# Side-chain swaps in a minibinder against a COQ10 START domain protein

A tryptophan in a target loop offers its broad ring to two helices of an 86-residue minibinder. The target is the coenzyme Q-binding protein COQ10 START domain-containing protein from a Deltaproteobacteria bacterium.

Target sequence: MADVQQSFSAAIDAPADLCYAAIADFDAYPSWSSPITQIAVLDRHADGLAKRVEFFLDMKLRVVRYILEYTWSPPHRLDWTYGGGDLEDIIGSYVFEPLGAERTQATCSQTVALGFWVPGILRRTLEATALRQSVLEFKAEAERRAAGRRA

Starting binder: GPEREIRELEAQLEVLRREMEGKVAAYLAEYRARRAQEPEDEDVTYDGDGVVLDEEDEKILFDLYLHYAAQMAPFERRIEELRALQ

Predicted starting complex, target first:
């Protein structure tokens, strides 16, 4: 039952501070993250960054609901742990490393425990595919914001 | 008794799991062979032991999983019932 951490990295044509602000902008997630149908910030840390965030995801056959608890290490890192819901466990992180003033390497790492049996290779493959899509959709949004800021 | 019935149901589940695993592995092997002819994207990196699929192939595997999950559900339910009596 041990889950394997998977990581996906992408080069983003946006400054690191813009990437960090964009990932923290949870209210905008439904507009660019395709599986997210609803999102709600339940409470915040003293500095105003989200602490617990409720997600509703369309996993094709049904909507899955869960809460993630966020720890922020500005300006380049955030981490989340599982706060309860329809799955068994989720733990992960995003790291934004500047590659230059207008470029960032974004790395998302996550481990998911589904709470029901799936063949190991299928589970790892579905998780890898979902992780890639999540990071590439974020890349597109961050680049859209960067382009809009320069325009 | 219930212990014997549970063992028999678990054996049936194992057959279904092995069949599904075999079909998934065969599909992924064919997918990897097809993808080996395509250029890699230099701007992205995956670190893990899975296979990144496009949307169409992901749906095929998901449907395969659902087909087997439906077959396994009655055996799983019966095992749960038998264990609840203990």
């Amino acid at each position: 039952m041990a889950d394997v951490q998977q990581s996906f990295s992408a080069a983003i044509d946006a400054p690191a501070d813009l990437c960090y602000a964009a990932i923290a902008d949870f209210d905008a997630y439904p507009s660019w993250s395709s599986p997210i149908t609803q999102i709600a910030v339940l409470d915040r840390h003293a500095d105003g960054l989200a602490k617990r965030v409720e997600f509703f995801l369309d996993m094709k056959l049904r909507v899955v609901r869960y809460i993630l608890e966020y720890t922020w290490s500005p300006p380049h890192r955030l981490d989340w742990t599982y706060g309860g819901g329809d799955l068994e466990d989720i733990i992960g992180s995003y790291v934004f490393e500047p590659l230059g003033a207008e470029r960032t390497q974004a790395t998302c790492s996550q481990t998911v425990a589904l709470g029901f049996w799936v063949p190991g290779i299928l589970r790892r493959t579905l998780e890898a595919t979902a992780l890639r899509q999540s990071v590439l959709e974020f890349k597109a949004e961050a680049e859209r914001r960067a382009a809009g800021r320069r325009a | 008794g219930p212990e014997r019935e549970i063992r028999e149901l678990e054996a049936q589940l194992e057959v279904l799991r092995r069949e599904m695993e075999g079909k998934v592995a065969a599909y992924l092997a064919e997918y990897r062979a097809r993808r080996a002819q395509e250029p890699e994207d230099e701007d992205v990196t995956y670190d893990g032991d899975g296979v990144v699929l496009d949307e169409e192939d992901e749906k095929i595997l998901f449907d395969l999983y659902l087909h087997y999950a439906a077959q396994m559900a009655p055996f799983e339910r019966r095992i749960e019932e038998l264990r609840a009596l203990q």

The binder's helices gather around that tryptophan, Trp117, and nearby Pro119 and Leu122. A binder strand pairs with the target strand around Phe8, and the following loop lies along the target helix bearing Thr125 and Thr129.

All structures and binding outcomes here come from computation, not experiment. Each design makes one binder swap in the current lead, initially the starting sequence, and only swaps that rank better carry forward.

## Asp49 to Glu

What does a longer acid do in the binder's loop? It is predicted to be harmless. Glu keeps the contact with target Val4 but loses Asp's packing and salt bridge with Arg124, suggesting that this charge pair is dispensable.

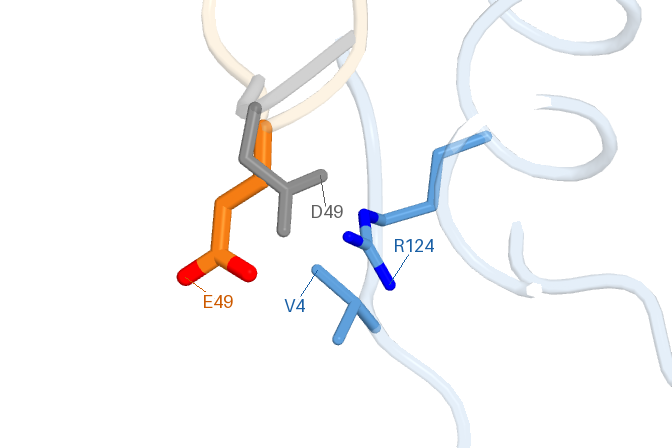
Asp49 to Glu near target Val4 and Arg124, with the old side chain gray, the new one orange and target residues blue. Throughout, dashed lines are the polar contacts of just the one model drawn; the text goes by what most predictions agree on, which may be fewer bonds.

## Tyr46 to Glu

How does an acid fare in place of the strand's aromatic ring? The design ranks worse. Tyr hydrogen-bonds to target Gln6 and rests against Gln6, Phe8 and Ala128, whereas Glu reaches only Phe8. A new bond from binder Asp49 to Gln6 apparently cannot compensate.

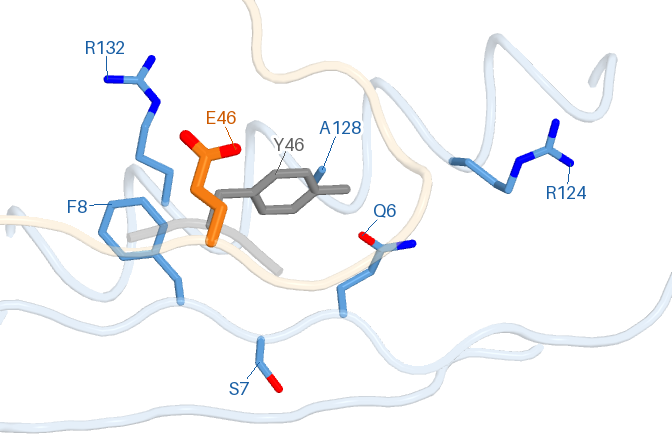
Tyr46 to Glu among target Gln6, Phe8 and Ala128.

## Tyr46 to Thr

What about threonine, a common strand residue? This is also a predicted loss. Again only the contact with target Phe8 survives, although binder Gly50 gains a backbone hydrogen bond to Gln6. Both swaps suggest that the ring's reach, spanning the target's strand and helix, is what matters.

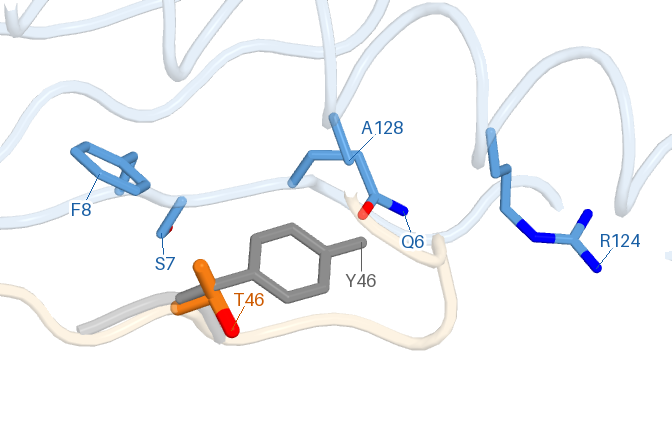
Tyr46 to Thr with target Gln6, Phe8 and Ala128.

## Leu53 to Lys

What happens when this loop leucine becomes lysine? The design scores far below the current lead. Leu lies against target Thr125 while its backbone bonds to Thr129. With Lys, the binder cannot be placed reliably, so any explanation, such as repulsion from nearby target Arg132, is conjecture.

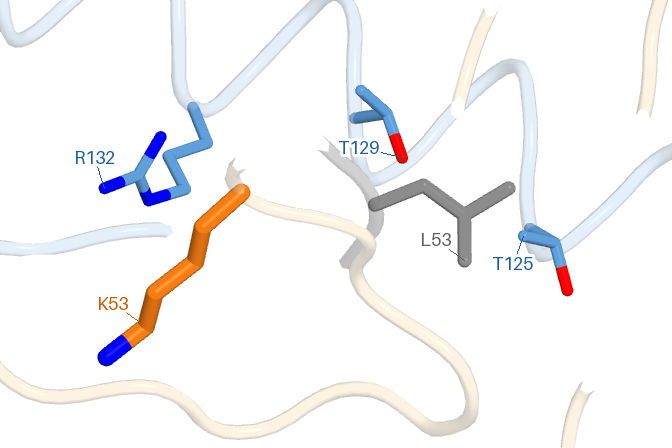
Leu53 to Lys near target Thr125, Thr129 and Arg132.

## Val44 to Glu

How does the strand respond to an acid here? The modelled interface improves, and this design becomes the current lead. Val touches target Phe8 and Ala10. The longer Glu keeps Phe8, trades Ala10 for Leu136 and forms a salt bridge with Arg132. Its reach, charge or general polarity could each contribute.

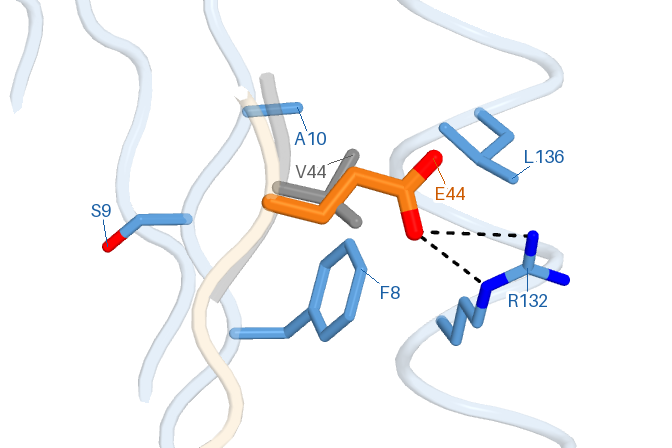
Val44 to Glu among target Phe8, Ala10, Arg132 and Leu136.

## Asp49 to Asn

Does neutralizing this loop acid matter? The ranking hardly moves, so Asp stays. Asn replaces the salt bridge to target Arg124 with side-chain and backbone hydrogen bonds, and also touches Val4. As with Glu, the charge pair seems optional.

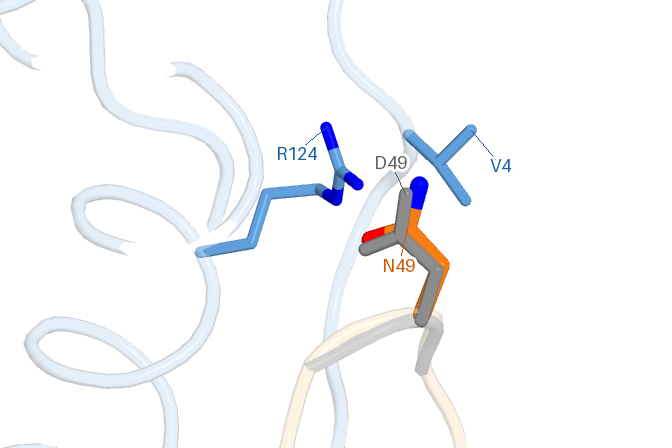
Asp49 to Asn beside target Val4 and Arg124.

## Asp47 to Asn

What does the same neutralization do in the strand? It brings no appreciable predicted change. Both residues pair with target Ser7 through the backbone, which exchanging an acid for an amide leaves intact.

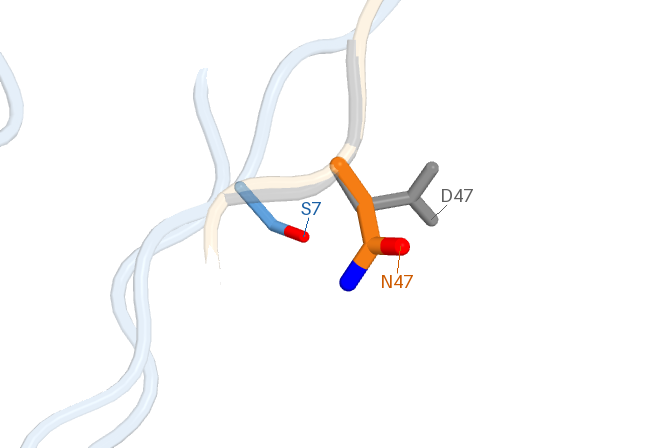
Asp47 to Asn beside target Ser7.

## Gly50 to His

What follows from giving this loop glycine a ring? The result is a large predicted loss. Gly only grazes target Gln6, Arg124, Thr125 and Ala128. His leans on Arg124, and binder Leu53 gains packing against Thr129, but other binder residues suffer: Tyr46 stops packing against Gln6, Asp49 stops packing against Arg124, and Val51 loses its backbone bond to Thr125. The ring probably crowds a closely fitting loop.

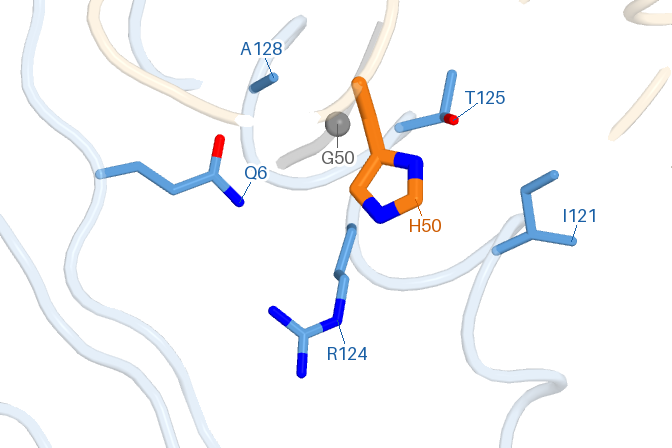
Gly50 to His among target Gln6, Arg124, Thr125 and Ala128.

## Gly48 to Ser

How does a small side chain fare at the glycine just after the strand? It ranks worse. Gly brushes target Gln5 and Gln6. Ser packs against Gln6 and hydrogen-bonds to it, while binder Tyr46 loses its packing there. The new contact may displace a more useful one, or the turn may need glycine's flexibility.

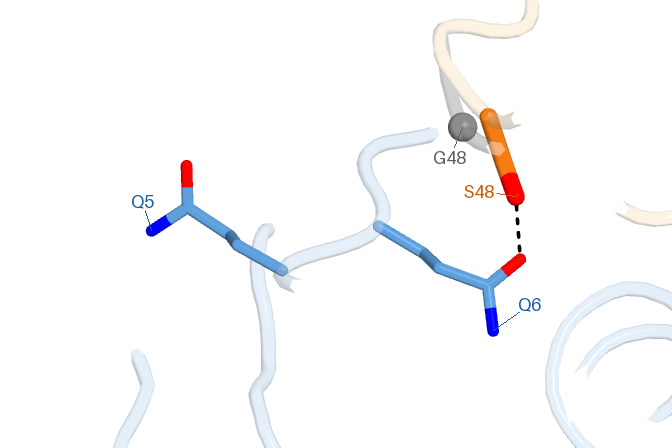
Gly48 to Ser near target Gln5 and Gln6.

## Glu21 to Tyr

What does an aromatic ring do on the first helix? The design scores about level with the current lead. Contact shifts from target Pro119 to Ile121, and binder Leu66 parts from target Leu61. The extra bulk seems to rearrange packing without improving it.

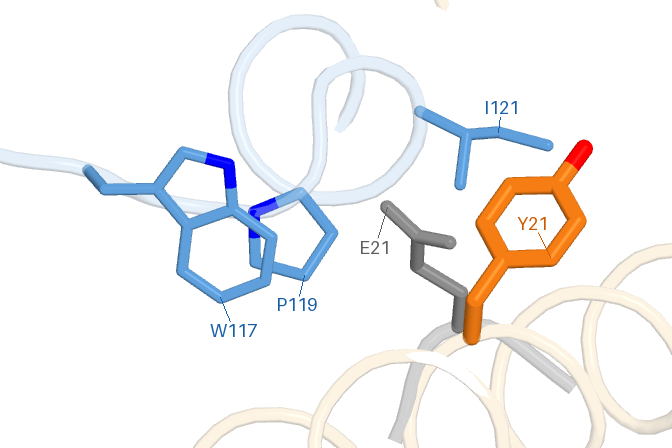
Glu21 to Tyr near target Trp117, Pro119 and Ile121.

## Glu58 to Asp

Does shortening this acid on the second helix matter? The swap is predicted to be harmless. Asp still touches target Thr129 but loses the salt bridge to Lys60, and binder Phe62 loses contact with target Leu61. Neither interaction appears decisive.

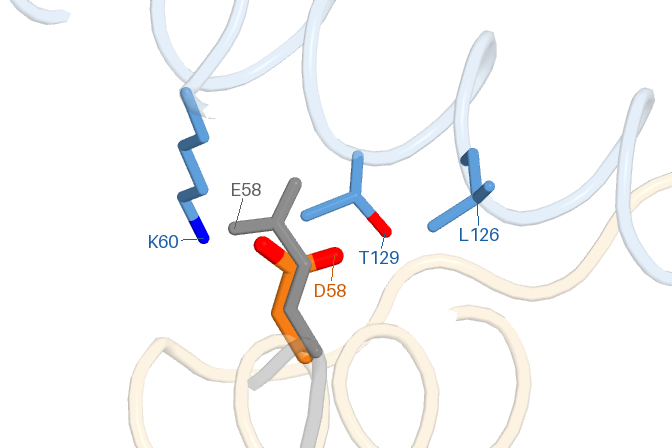
Glu58 to Asp with target Lys60, Leu126 and Thr129.

## Asp47 to Pro

What does proline do at this strand position? The modelled interface deteriorates sharply. Pro touches target Ser7, but the backbone hydrogen bond is gone, and binder Tyr46 loses its hold on Gln6 and Ala128. Proline lacks an amide hydrogen and restricts the backbone, so it probably disrupts the strand pairing and shifts its neighbor.

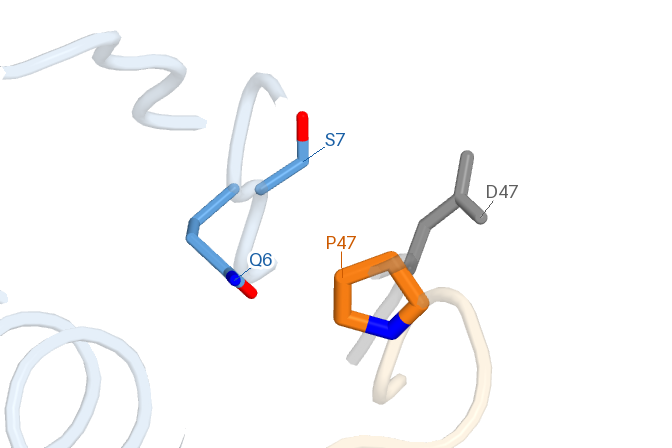
Asp47 to Pro beside target Gln6 and Ser7.

## Met20 to Leu

How does a branched hydrophobe compare with methionine on the first helix? Leu gives a predicted gain and joins the current lead. Both residues rest against target Trp117 and Pro119, but binder Tyr65 now hydrogen-bonds to the Trp117 backbone. The more compact Leu may let the helices settle better around this loop.

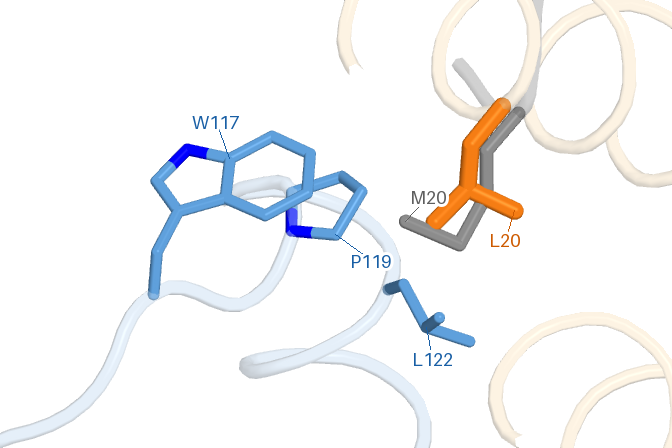
Met20 to Leu near target Trp117, Pro119 and Leu122.

## Leu61 to Gly

What happens when the binder's own Leu61, on the second helix, becomes glycine? The design scores below the current lead. Packing against target Leu122 nearly vanishes, binder Phe62 and Tyr65 lose target Leu61, and Tyr65 loses its bond to Trp117. Glycine likely leaves a gap and loosens the helix.

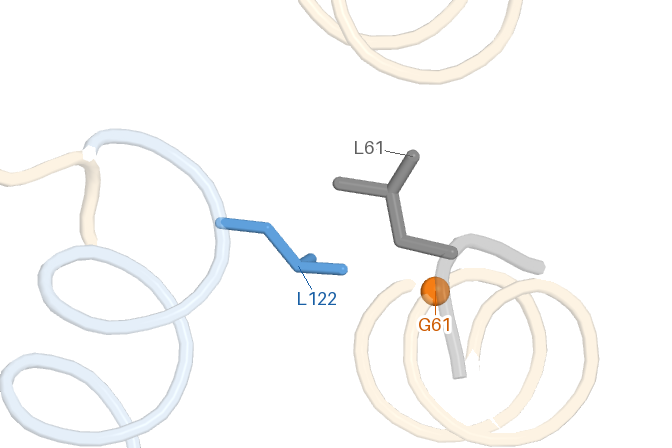
Binder Leu61 to Gly beside target Leu122.

## Phe62 to Val

How does a smaller hydrophobe fare at the next position? It is predicted to be helpful and is carried forward. Val keeps Phe's contacts with target Lys60 and Leu61 and adds Leu126. Binder Val51 gains a backbone bond to Thr129, although binder Asp49 and Leu66 lose target Val4 and Leu61, respectively. Less bulk may allow a closer fit to the target helix.

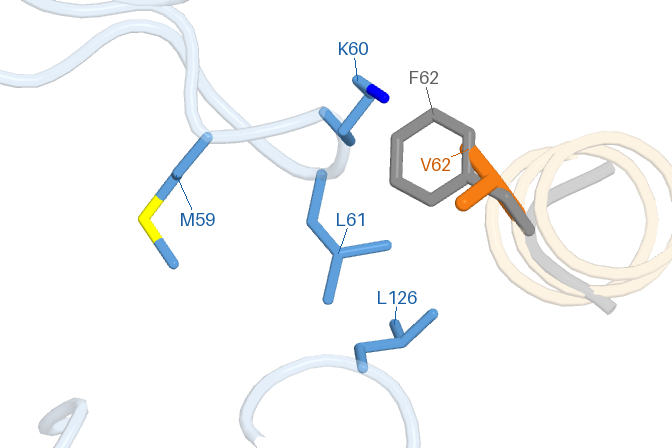
Phe62 to Val among target Met59, Lys60, Leu61 and Leu126.

## Asp47 to Lys

What does reversing this strand residue's charge do? The ranking is essentially unchanged, and Asp stays. The backbone bond to target Ser7 persists, and binder Asp49 regains target Val4. Together, Asn, Pro and Lys suggest that backbone pairing matters here far more than charge.

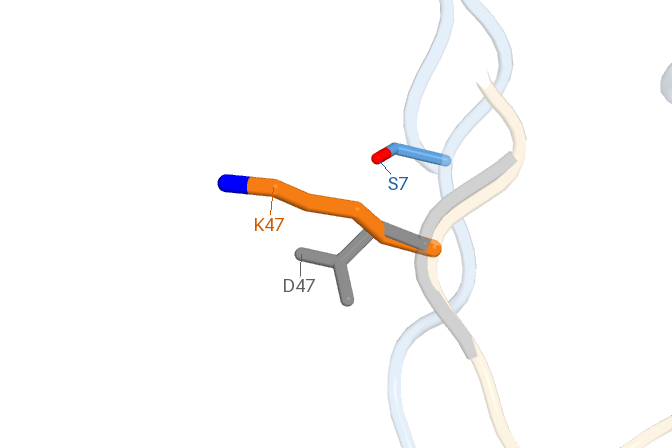
Asp47 to Lys beside target Ser7.

## Glu44 to Thr

How does a short polar residue compare with the strand's glutamate? The two rank about equally, so Glu stays. Thr touches target Phe8 and Ala10, as Val does, giving up Leu136 and the Arg132 salt bridge, while binder Asp43 loses packing against Ala11. The bridge alone is therefore unlikely to explain Glu's advantage over Val. Polarity may be the shared benefit, but the contacts do not settle it.

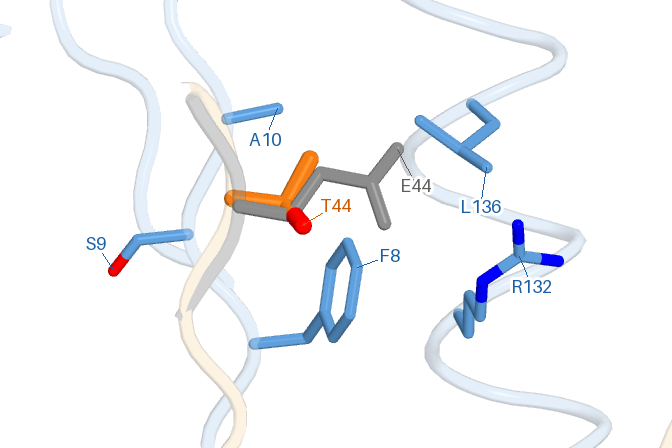
Glu44 to Thr among target Phe8, Ala10, Arg132 and Leu136.

## Val44 to Glu, Met20 to Leu and Phe62 to Val together

The best design overall carries these three swaps. It ranks far better than the start, and its interface is predicted with confidence.

Final binder: GPEREIRELEAQLEVLRRELEGKVAAYLAEYRARRAQEPEDEDETYDGDGVVLDEEDEKILVDLYLHYAAQMAPFERRIEELRALQ

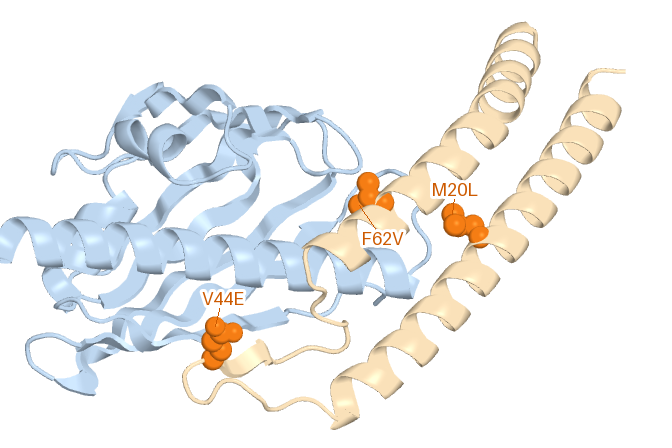
The final complex, with the target pale blue, the binder pale orange and the side chains that differ from the start as orange spheres.

## What this target wants

Along the target strand, the predictions favor backbone pairing through binder positions 43, 45 and 47, with Tyr46 spanning target Gln6, Phe8 and Ala128, and a polar Glu or Thr at 44. In the binder loop, they favor glycine at 48 and 50 and leucine at 53.

On the binder's helices, they favor aliphatic side chains: Leu20 against target Trp117 and Pro119, Leu61 against target Leu122, and Val62 against target Lys60, Leu61 and Leu126. Binder positions 21, 49 and 58 tolerate the swaps tried, and the salt bridges from 44, 49 and 58 each appear dispensable.

The predictions argue against proline at 47, lysine at 53, adding side chains to the loop glycines, and stripping away the packing of binder Tyr46 or Leu61.